Nanobody variants against a TusA family sulfurtransferase

A cysteine, held in a loop between a methionine and a proline, marks the site considered here on a TusA family sulfurtransferase from the TACK group of archaea. The loop leads into a helix bearing both hydrophobic and charged side chains. All structures and binding effects described below are computed, not measured.

Target sequence, possibly a single domain: MDIEKLDVRGKMCPLPVAFTKRKLDAMASGQLLEVTGEGELEFDNVQRWVKNQGHEVVEASRSGGEFKVLVKKR

Starting binder, a 115-residue nanobody: EVQLVESGGGLVQAGESLRLSCAASGSISGVEAMGWYRQPPGKQREGVAAILSDDEAFYAESVKGRFAISKANAKNTVYLQMNSLRPEDTAVYYCKVDTETDDYWGQGTQVTVSS

Modelled complex:
Amino acid sequence: MDIEKLDVRGKMCPLPVAFTKRKLDAMASGQLLEVTGEGELEFDNVQRWVKNQGHEVVEASRSGGEFKVLVKKR
Amino acid sequence: EVQLVESGGGLVQAGESLRLSCAASGSISGVEAMGWYRQPPGKQREGVAAILSDDEAFYAESVKGRFAISKANAKNTVYLQMNSLRPEDTAVYYCKVDTETDDYWGQGTQVTVSS
């Protein structure tokens, strides 16, 4: 299974959400997207937005100020 | 060398409006997003609003419904309409252009909202 990737490290709110949405809009239902970014606010915002849109947060983790969120498009 | 120049800042009373403008001094190719960021006194810089190349706009929760971002692509200009201003909106406002390869920052314009 190929996982799409999006790197939003260095981007501040609201860009991580904005770029995540753009990427997901180009994907098919059931595909996986790994979002890599930075910052606690950005981490929370991406997860909240993804869930509010009906996508699945398969995994979410933070390490060393960076985060990864694995999203399954609905 | 591309430079971004903000204008439209100033001192206003709570409840009033301001419109910020940011113009590029040169050509920028590969623009992905244009946006506004602010640094309140004694705080870290925070995102306010961004507009993507397809004109979709995104906002911080604290400004939704009060601020509107727009752009004029032919002029490489981004705008921020700030309505119903509050004292907590007081900050230096910076525009930023994100391209596929680089980020460009403006020098900032002061917005002060007195109660």

Numbering runs sequentially along each chain, with no antibody scheme. At the start, the binder's CDR2 lies against the helix, CDR1 reaches the target's Phe19, framework residues Tyr37 and Arg45 meet its Met12, and CDR3 aspartates pair with its Lys11. Every swap is in the binder, and each variant is built from and compared with the best design so far.

(1) Glu32→Asp + Phe58→Leu. Glu32, in CDR1, rests against the target's Phe19, while Phe58, in CDR2, covers its Pro14, Ala18 and Lys21. Predicted affinity falls, and the complex cannot be modelled with confidence. Both side chains become smaller and may no longer reach their partners, but their effects cannot be separated.

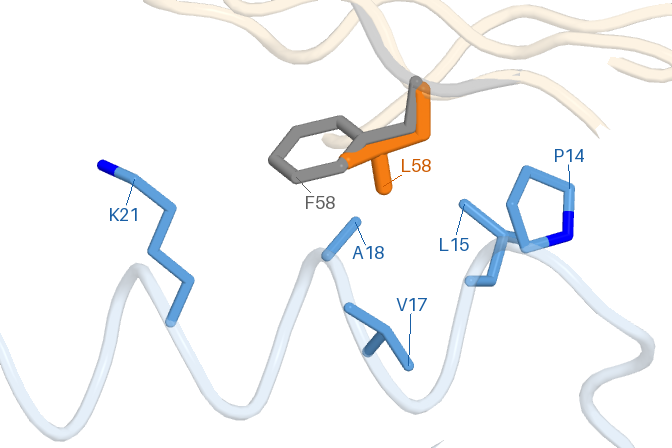
Phe58→Leu, laid onto the earlier pose near Pro14, Ala18 and Lys21, with the old side chain gray, the new one orange and target residues blue. The close-ups each come from a single predicted structure, whose polar contacts are dashed; the discussion ignores those that don't recur across predictions.

(2) Glu32→Gln + Phe58→Tyr + Asp98→Gly. The first two positions again face the target's Phe19 and the start of its helix, and Asp98, in CDR3, forms a salt bridge with its Lys11. The combination is expected to hurt, and it yields no reliable pose. The lost charges or the added hydroxyl could be responsible.

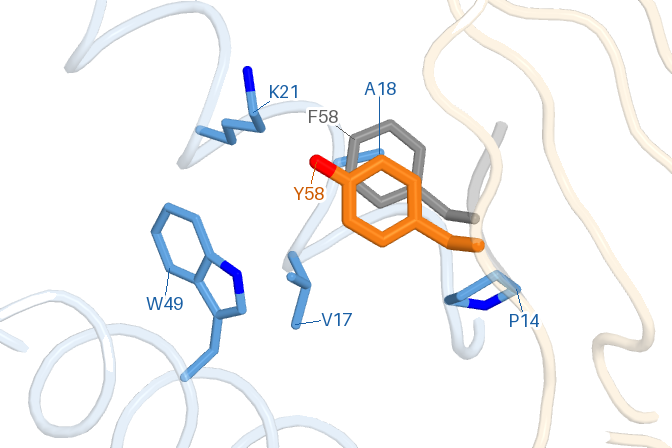
Phe58→Tyr with the target's Pro14, Ala18, Lys21 and Trp49.

(3) Ala50→Ser + Leu52→Phe. In CDR2, Ala50 touches the target's Leu15, and Leu52 lies against its Ala18, Phe19 and Arg22. The modelled interface improves, and both swaps are kept. Ser50 still meets Leu15, Phe52 adds Leu15 to the old leucine's contacts, and the binder's Glu56 gains a salt bridge with the target's Arg22. The ring plausibly covers more of the hydrophobic helix face, though neither swap is tested alone.

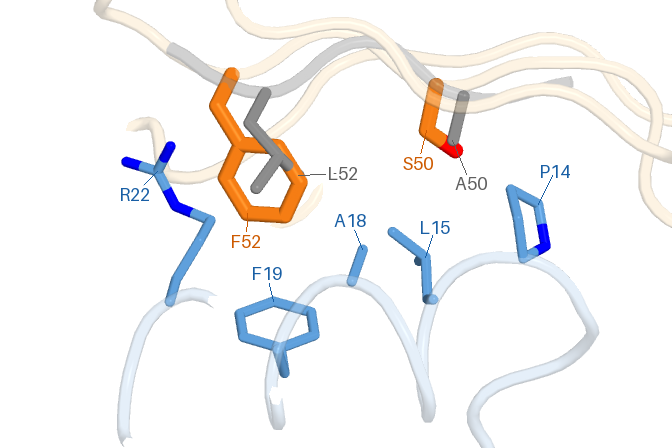
Leu52→Phe and Ala50→Ser beside the target's Leu15, Ala18, Phe19 and Arg22.

(4) Glu32→Gln + Phe52→Trp. Glu32 contacts the target's Phe19, and Phe52 sits among its Leu15, Ala18, Phe19 and Arg22. Predicted affinity falls sharply, with no trustworthy placement of the binder. An indole may be too bulky here, although the swap at position 32 could also contribute.

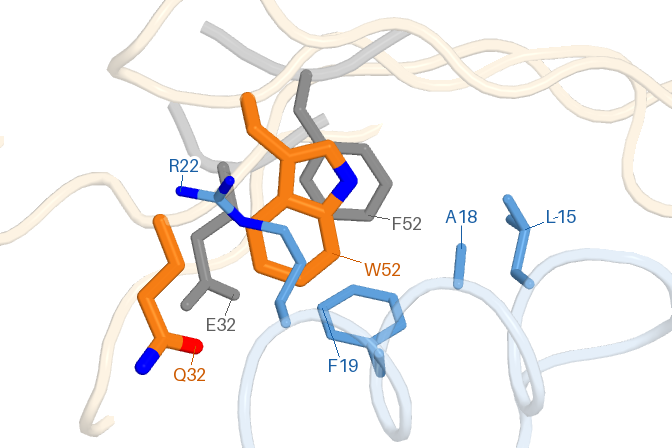
Phe52→Trp and Glu32→Gln near the target's Leu15, Ala18, Phe19 and Arg22.

(5) Asp55→Gly + Thr101→Ser. Neither Asp55, in CDR2, nor Thr101, in CDR3, is in steady contact with the target. The variant is superior by the score and becomes the best design so far. The new residues make no lasting contact either, so the contacts do not explain the gain. Glycine might ease the CDR2 turn, but that is conjecture.

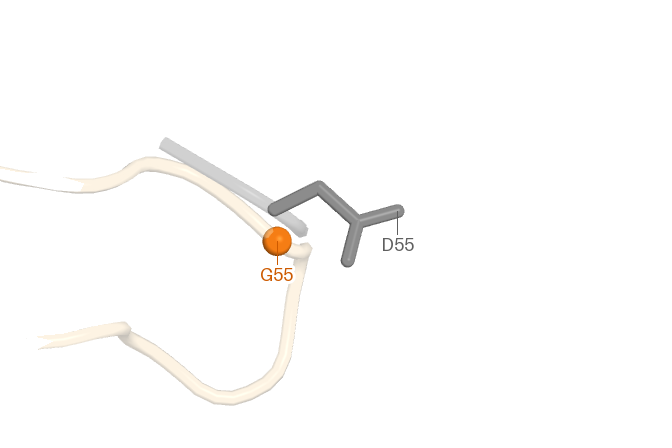
Asp55→Gly, with no target residue close enough to draw.

(6) Glu32→Trp. The CDR1 glutamate lies beside the target's Phe19. This swap is predicted to be very harmful, and the binder's position becomes uncertain. Aromatic rings often stack well, but this spot may not accommodate a large, rigid one without disturbing the fit nearby.

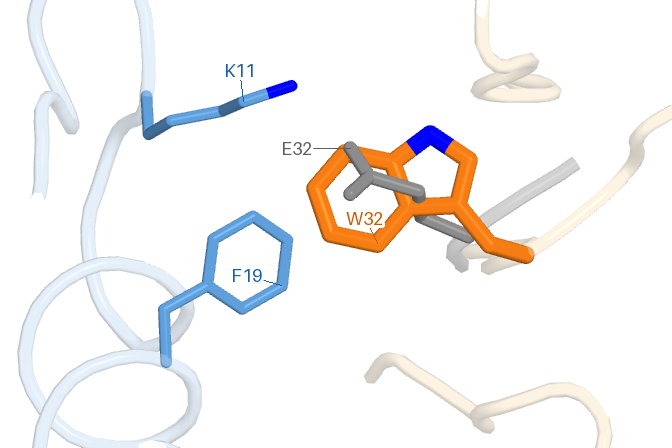
Glu32→Trp with the target's Lys11 and Phe19.

(7) Phe58→Leu. The ring now contacts the target's Arg22 as well as its Pro14, Ala18 and Lys21. The modelled interface deteriorates badly, leaving no dependable pose. Since this swap comes alone, hydrophobicity by itself appears insufficient here. A flat ring probably suits the proline and the long carbon stems of lysine and arginine better than a branched chain does.

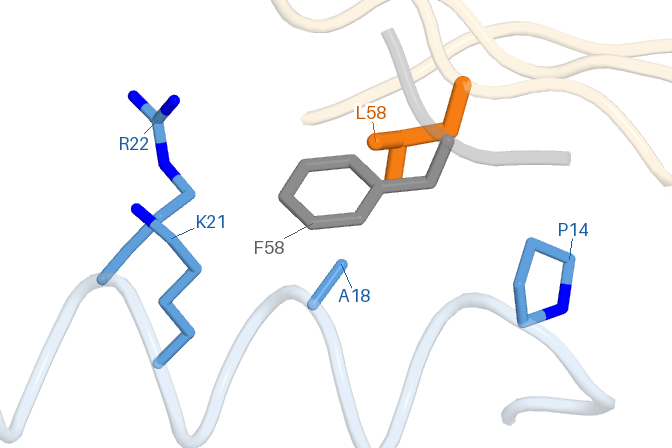
Phe58→Leu beside the target's Pro14, Ala18, Lys21 and Arg22.

(8) Phe58→Pro + Asp98→Asn. Phe58 spans the target from Pro14 to Arg22, and Asp98 pairs with its Lys11. The variant is far inferior by the score and cannot be placed reliably. Proline removes the aromatic surface and may distort the backbone, while asparagine cannot form a salt bridge. Either could matter.

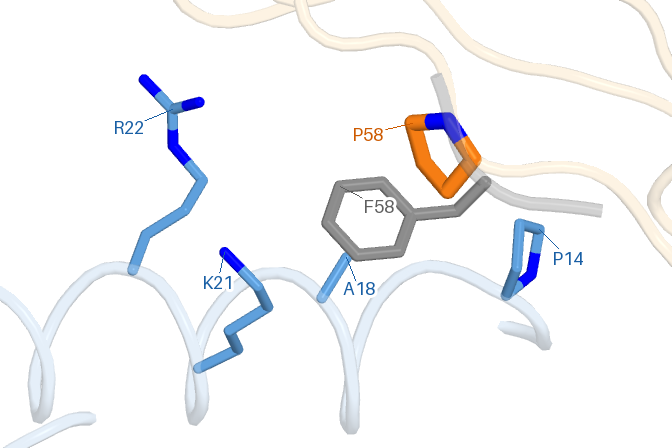
Phe58→Pro near the target's Pro14, Ala18, Lys21 and Arg22.

(9) Ala33→Gln. In the best design so far, this CDR1 alanine only grazes the target's Leu15. Predicted affinity rises, and the swap is carried forward. Gln33 makes full contact with Leu15, probably because its longer side chain bridges a gap. The gain comes even though the binder's Glu32 leaves Phe19 and its Asp103 loses a salt bridge with Lys11, suggesting that those contacts are dispensable.

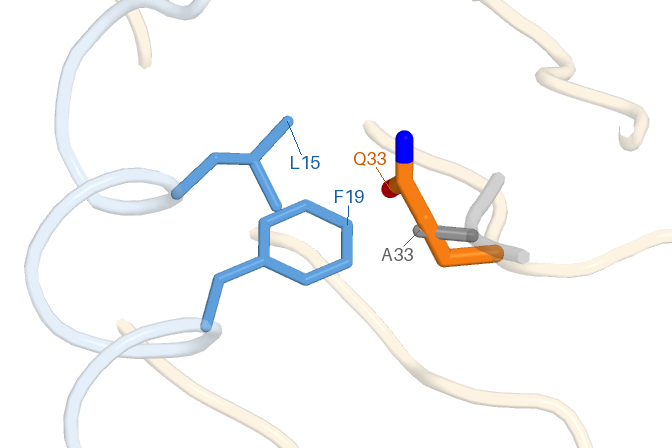
Ala33→Gln with the target's Leu15 and Phe19.

(10) Glu32→Trp. With Gln33 next door, Glu32 no longer has a steady partner on the target. The swap is expected to hurt considerably. Trp32 does reach the target's Phe19, but the binder's Ser50 loses Leu15. The bulky ring may shift the binder away from that leucine, so an added contact need not be a net gain.

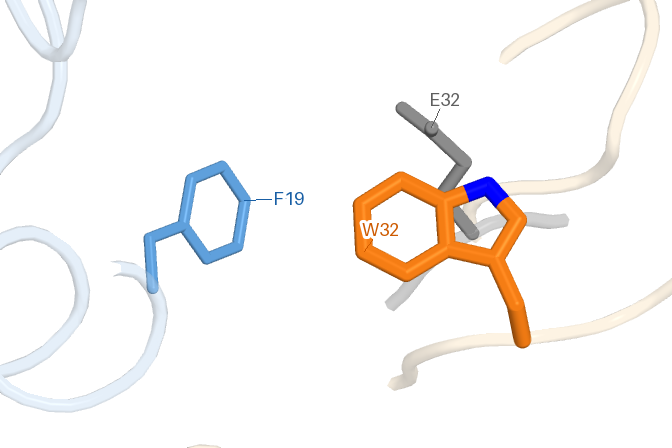
Glu32→Trp beside the target's Phe19.

(11) Ser50→Gly + Phe58→Asp. Ser50 touches the target's Leu15, and Phe58 covers its Pro14, Ala18, Lys21 and Arg22. Predicted affinity falls steeply, and no convincing complex emerges. Aspartate might complement the nearby positive charges, but it gives up the ring's broad surface, and glycine removes the side chain facing Leu15. Both losses may count.

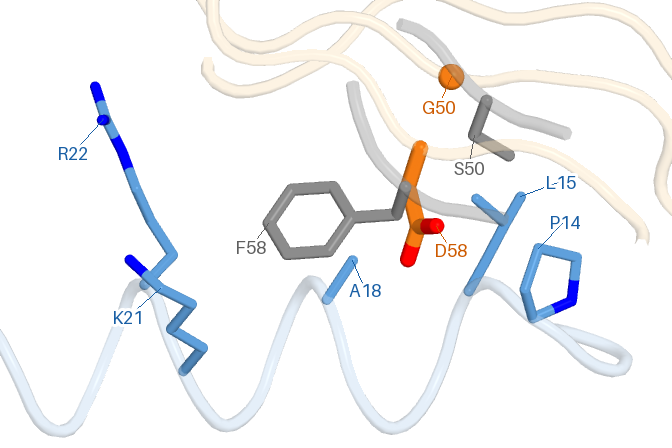
Phe58→Asp and Ser50→Gly near the target's Pro14, Leu15, Ala18, Lys21 and Arg22.

(12) Asp102→Pro. This CDR3 aspartate makes no persistent contact with the target. The modelled interface deteriorates. Pro102 makes none either, yet the binder's Ser50 comes away from the target's Leu15. Proline restricts the backbone, so the effect may be indirect, through the shape of CDR3.

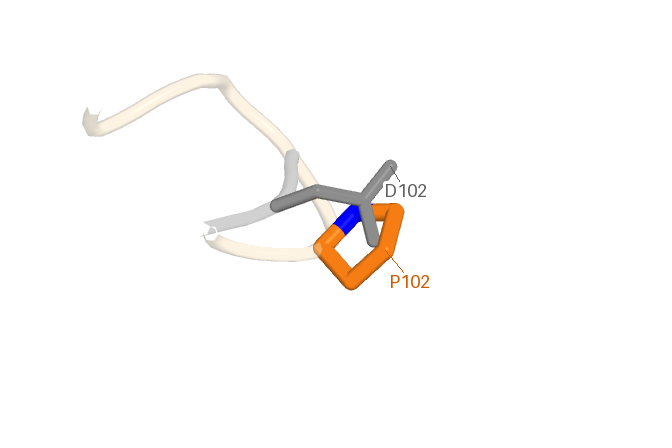
Asp102→Pro, with no target residue near enough to be shown.

(13) Phe52→Asp. The CDR2 ring lies against the target's Leu15, Ala18, Phe19 and Arg22. The swap is predicted to be severely harmful, and the pose is left unresolved. A short, charged side chain is probably a poor match for this mostly hydrophobic patch, even with an arginine at its edge.

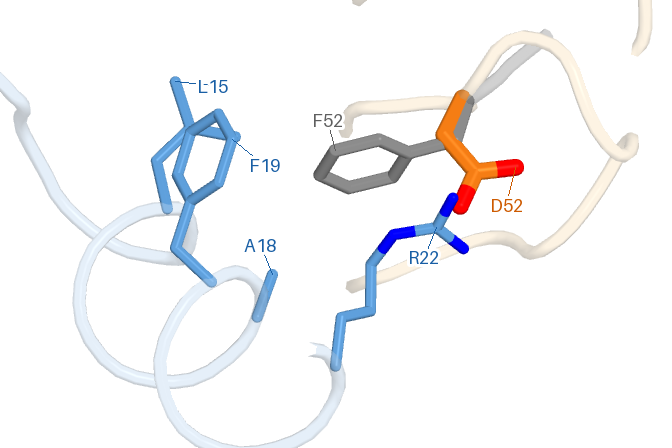
Phe52→Asp, laid onto the earlier pose beside the target's Leu15, Ala18, Phe19 and Arg22.

(14) Phe52→Tyr + Phe58→Ile. Between them, these rings cover the target's Pro14 and the helix face from Leu15 to Arg22. The pair is expected to hurt greatly and gives no credible pose. Isoleucine may share leucine's shortcoming at position 58, so the tyrosine cannot be judged separately.

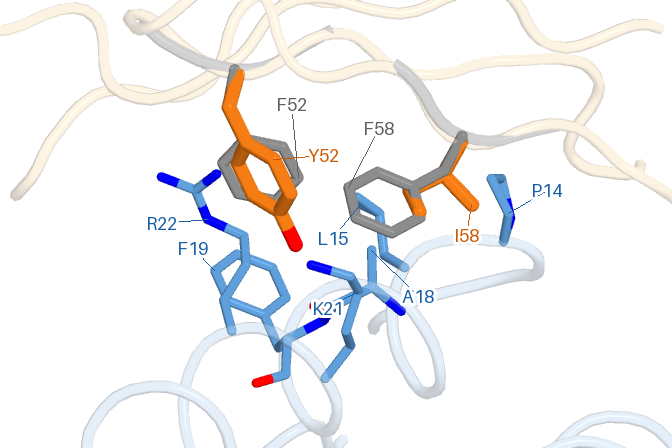
Phe52→Tyr and Phe58→Ile, laid onto the earlier pose near the target's Pro14, Leu15, Ala18, Phe19, Lys21 and Arg22.

(15) Phe52→Ile. The starting point is again the ring among the target's Leu15, Ala18, Phe19 and Arg22. Predicted affinity falls a long way, and the binder has no well-defined placement. Leucine supported a pose here in the starting design, so shape probably matters as well as hydrophobicity. Isoleucine branches next to the backbone and may fill the space poorly.

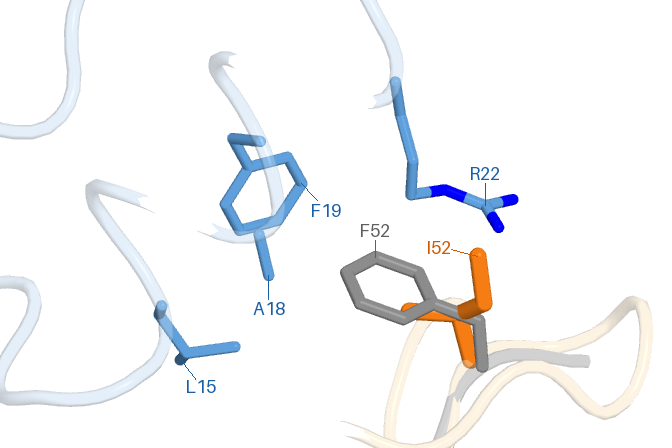
Phe52→Ile, laid onto the earlier pose with the target's Leu15, Ala18, Phe19 and Arg22.

(16) Gln33→Glu + Phe52→Tyr. Both old residues contact the target's Leu15, and Phe52 also meets its Ala18, Phe19 and Arg22. The variant is much inferior by the score, with no reliable complex. A charge beside Leu15 or a buried hydroxyl at position 52 could each be costly. Both variants carrying Tyr52 fare badly, but neither isolates it.

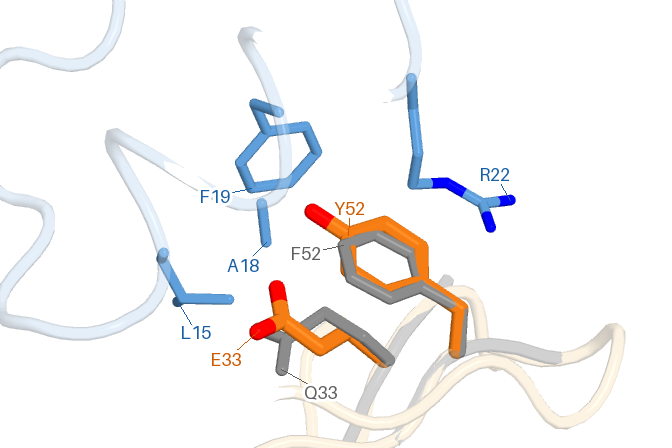
Phe52→Tyr and Gln33→Glu, laid onto the earlier pose near the target's Leu15, Ala18, Phe19 and Arg22.

(17) Gln33→His + Ser50→Ala + Tyr59→Lys. Gln33 and Ser50 both touch the target's Leu15, while Tyr59, in CDR2, just brushes its Pro14. The modelled interface improves, and all three swaps are kept. His33 holds on to Leu15, Ala50 contacts both Pro14 and Leu15, and Lys59 stays at the margin. A compact ring and a nonpolar methyl may suit this hydrophobic spot, but no single swap can be credited.

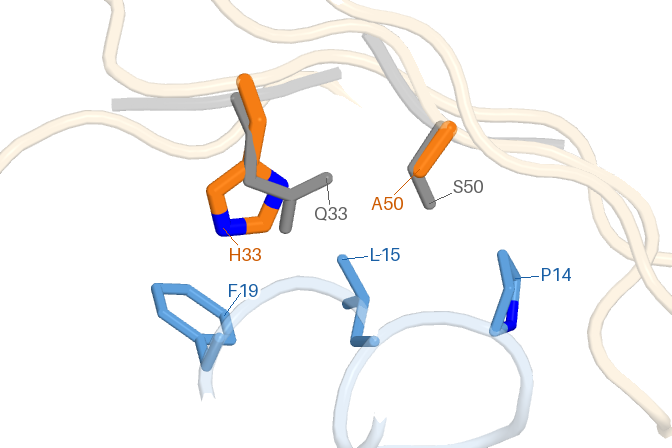
Ser50→Ala and Gln33→His beside the target's Pro14, Leu15 and Phe19.

(18) His33→Ala + Ala50→Ser. His33 lies against the target's Leu15, and Ala50 against its Pro14 and Leu15. Predicted affinity falls markedly. Ala33 hardly reaches Leu15, Ser50 keeps Leu15 but not Pro14, and the binder's Glu56 no longer lies against Lys21 or close to the like-charged Asp25. The binder's Glu32 returns to Phe19, and its Asp98 and Asp103 regain salt bridges with Lys11. These recovered contacts apparently cannot offset looser packing around Pro14 and Leu15.

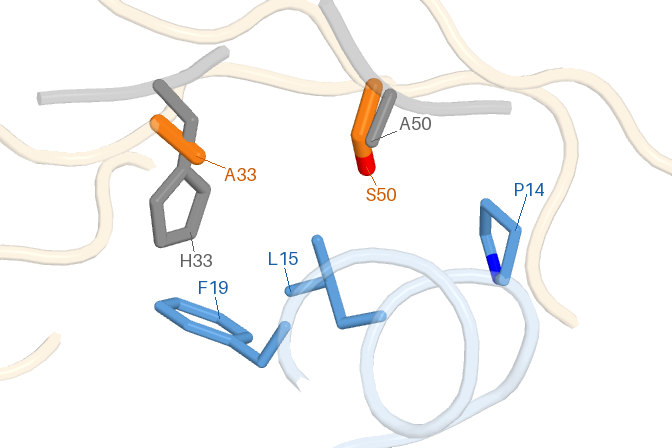
Ala50→Ser and His33→Ala near the target's Pro14, Leu15 and Phe19.

The best design overall is variant 17: EVQLVESGGGLVQAGESLRLSCAASGSISGVEHMGWYRQPPGKQREGVAAIFSDGEAFKAESVKGRFAISKANAKNTVYLQMNSLRPEDTAVYYCKVDTESDDYWGQGTQVTVSS

It differs from the start by Ala33→His + Leu52→Phe + Asp55→Gly + Tyr59→Lys + Thr101→Ser, with position 50 back at alanine. It is far superior by the score, and its interface is predicted with confidence.

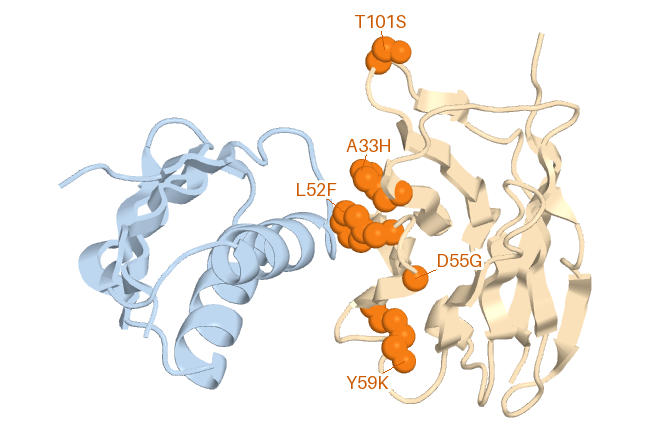
The final complex, with the target pale blue, the binder pale orange and side chains that differ from the start as orange spheres.

Against this target, the predictions favor close, largely nonpolar packing on Pro14 and the helix that follows. The binder's positions 52 and 58 each do best with phenylalanine, the first against the target's Leu15, Ala18, Phe19 and Arg22, the second against its Pro14, Ala18, Lys21 and Arg22. Position 33 benefits from a neutral side chain long enough to reach Leu15, such as glutamine or histidine, and a small alanine at position 50 fits against Pro14 and Leu15.

At the edges of the final model, the binder's Tyr37 meets the target's Met12, Asp54 pairs with Arg22, and Glu56 pairs with Lys21 and Arg22 despite lying near Asp25. None of these binder positions is varied, so their individual value is unknown.

The predictions argue against aspartate or isoleucine at position 52, leucine at 58, tryptophan at 32 and proline at 102. Other replacements for the two phenylalanines also fare poorly, though only in combinations. Salt bridges to the target's Lys11 appear optional, and not worth keeping at the expense of contact with Leu15.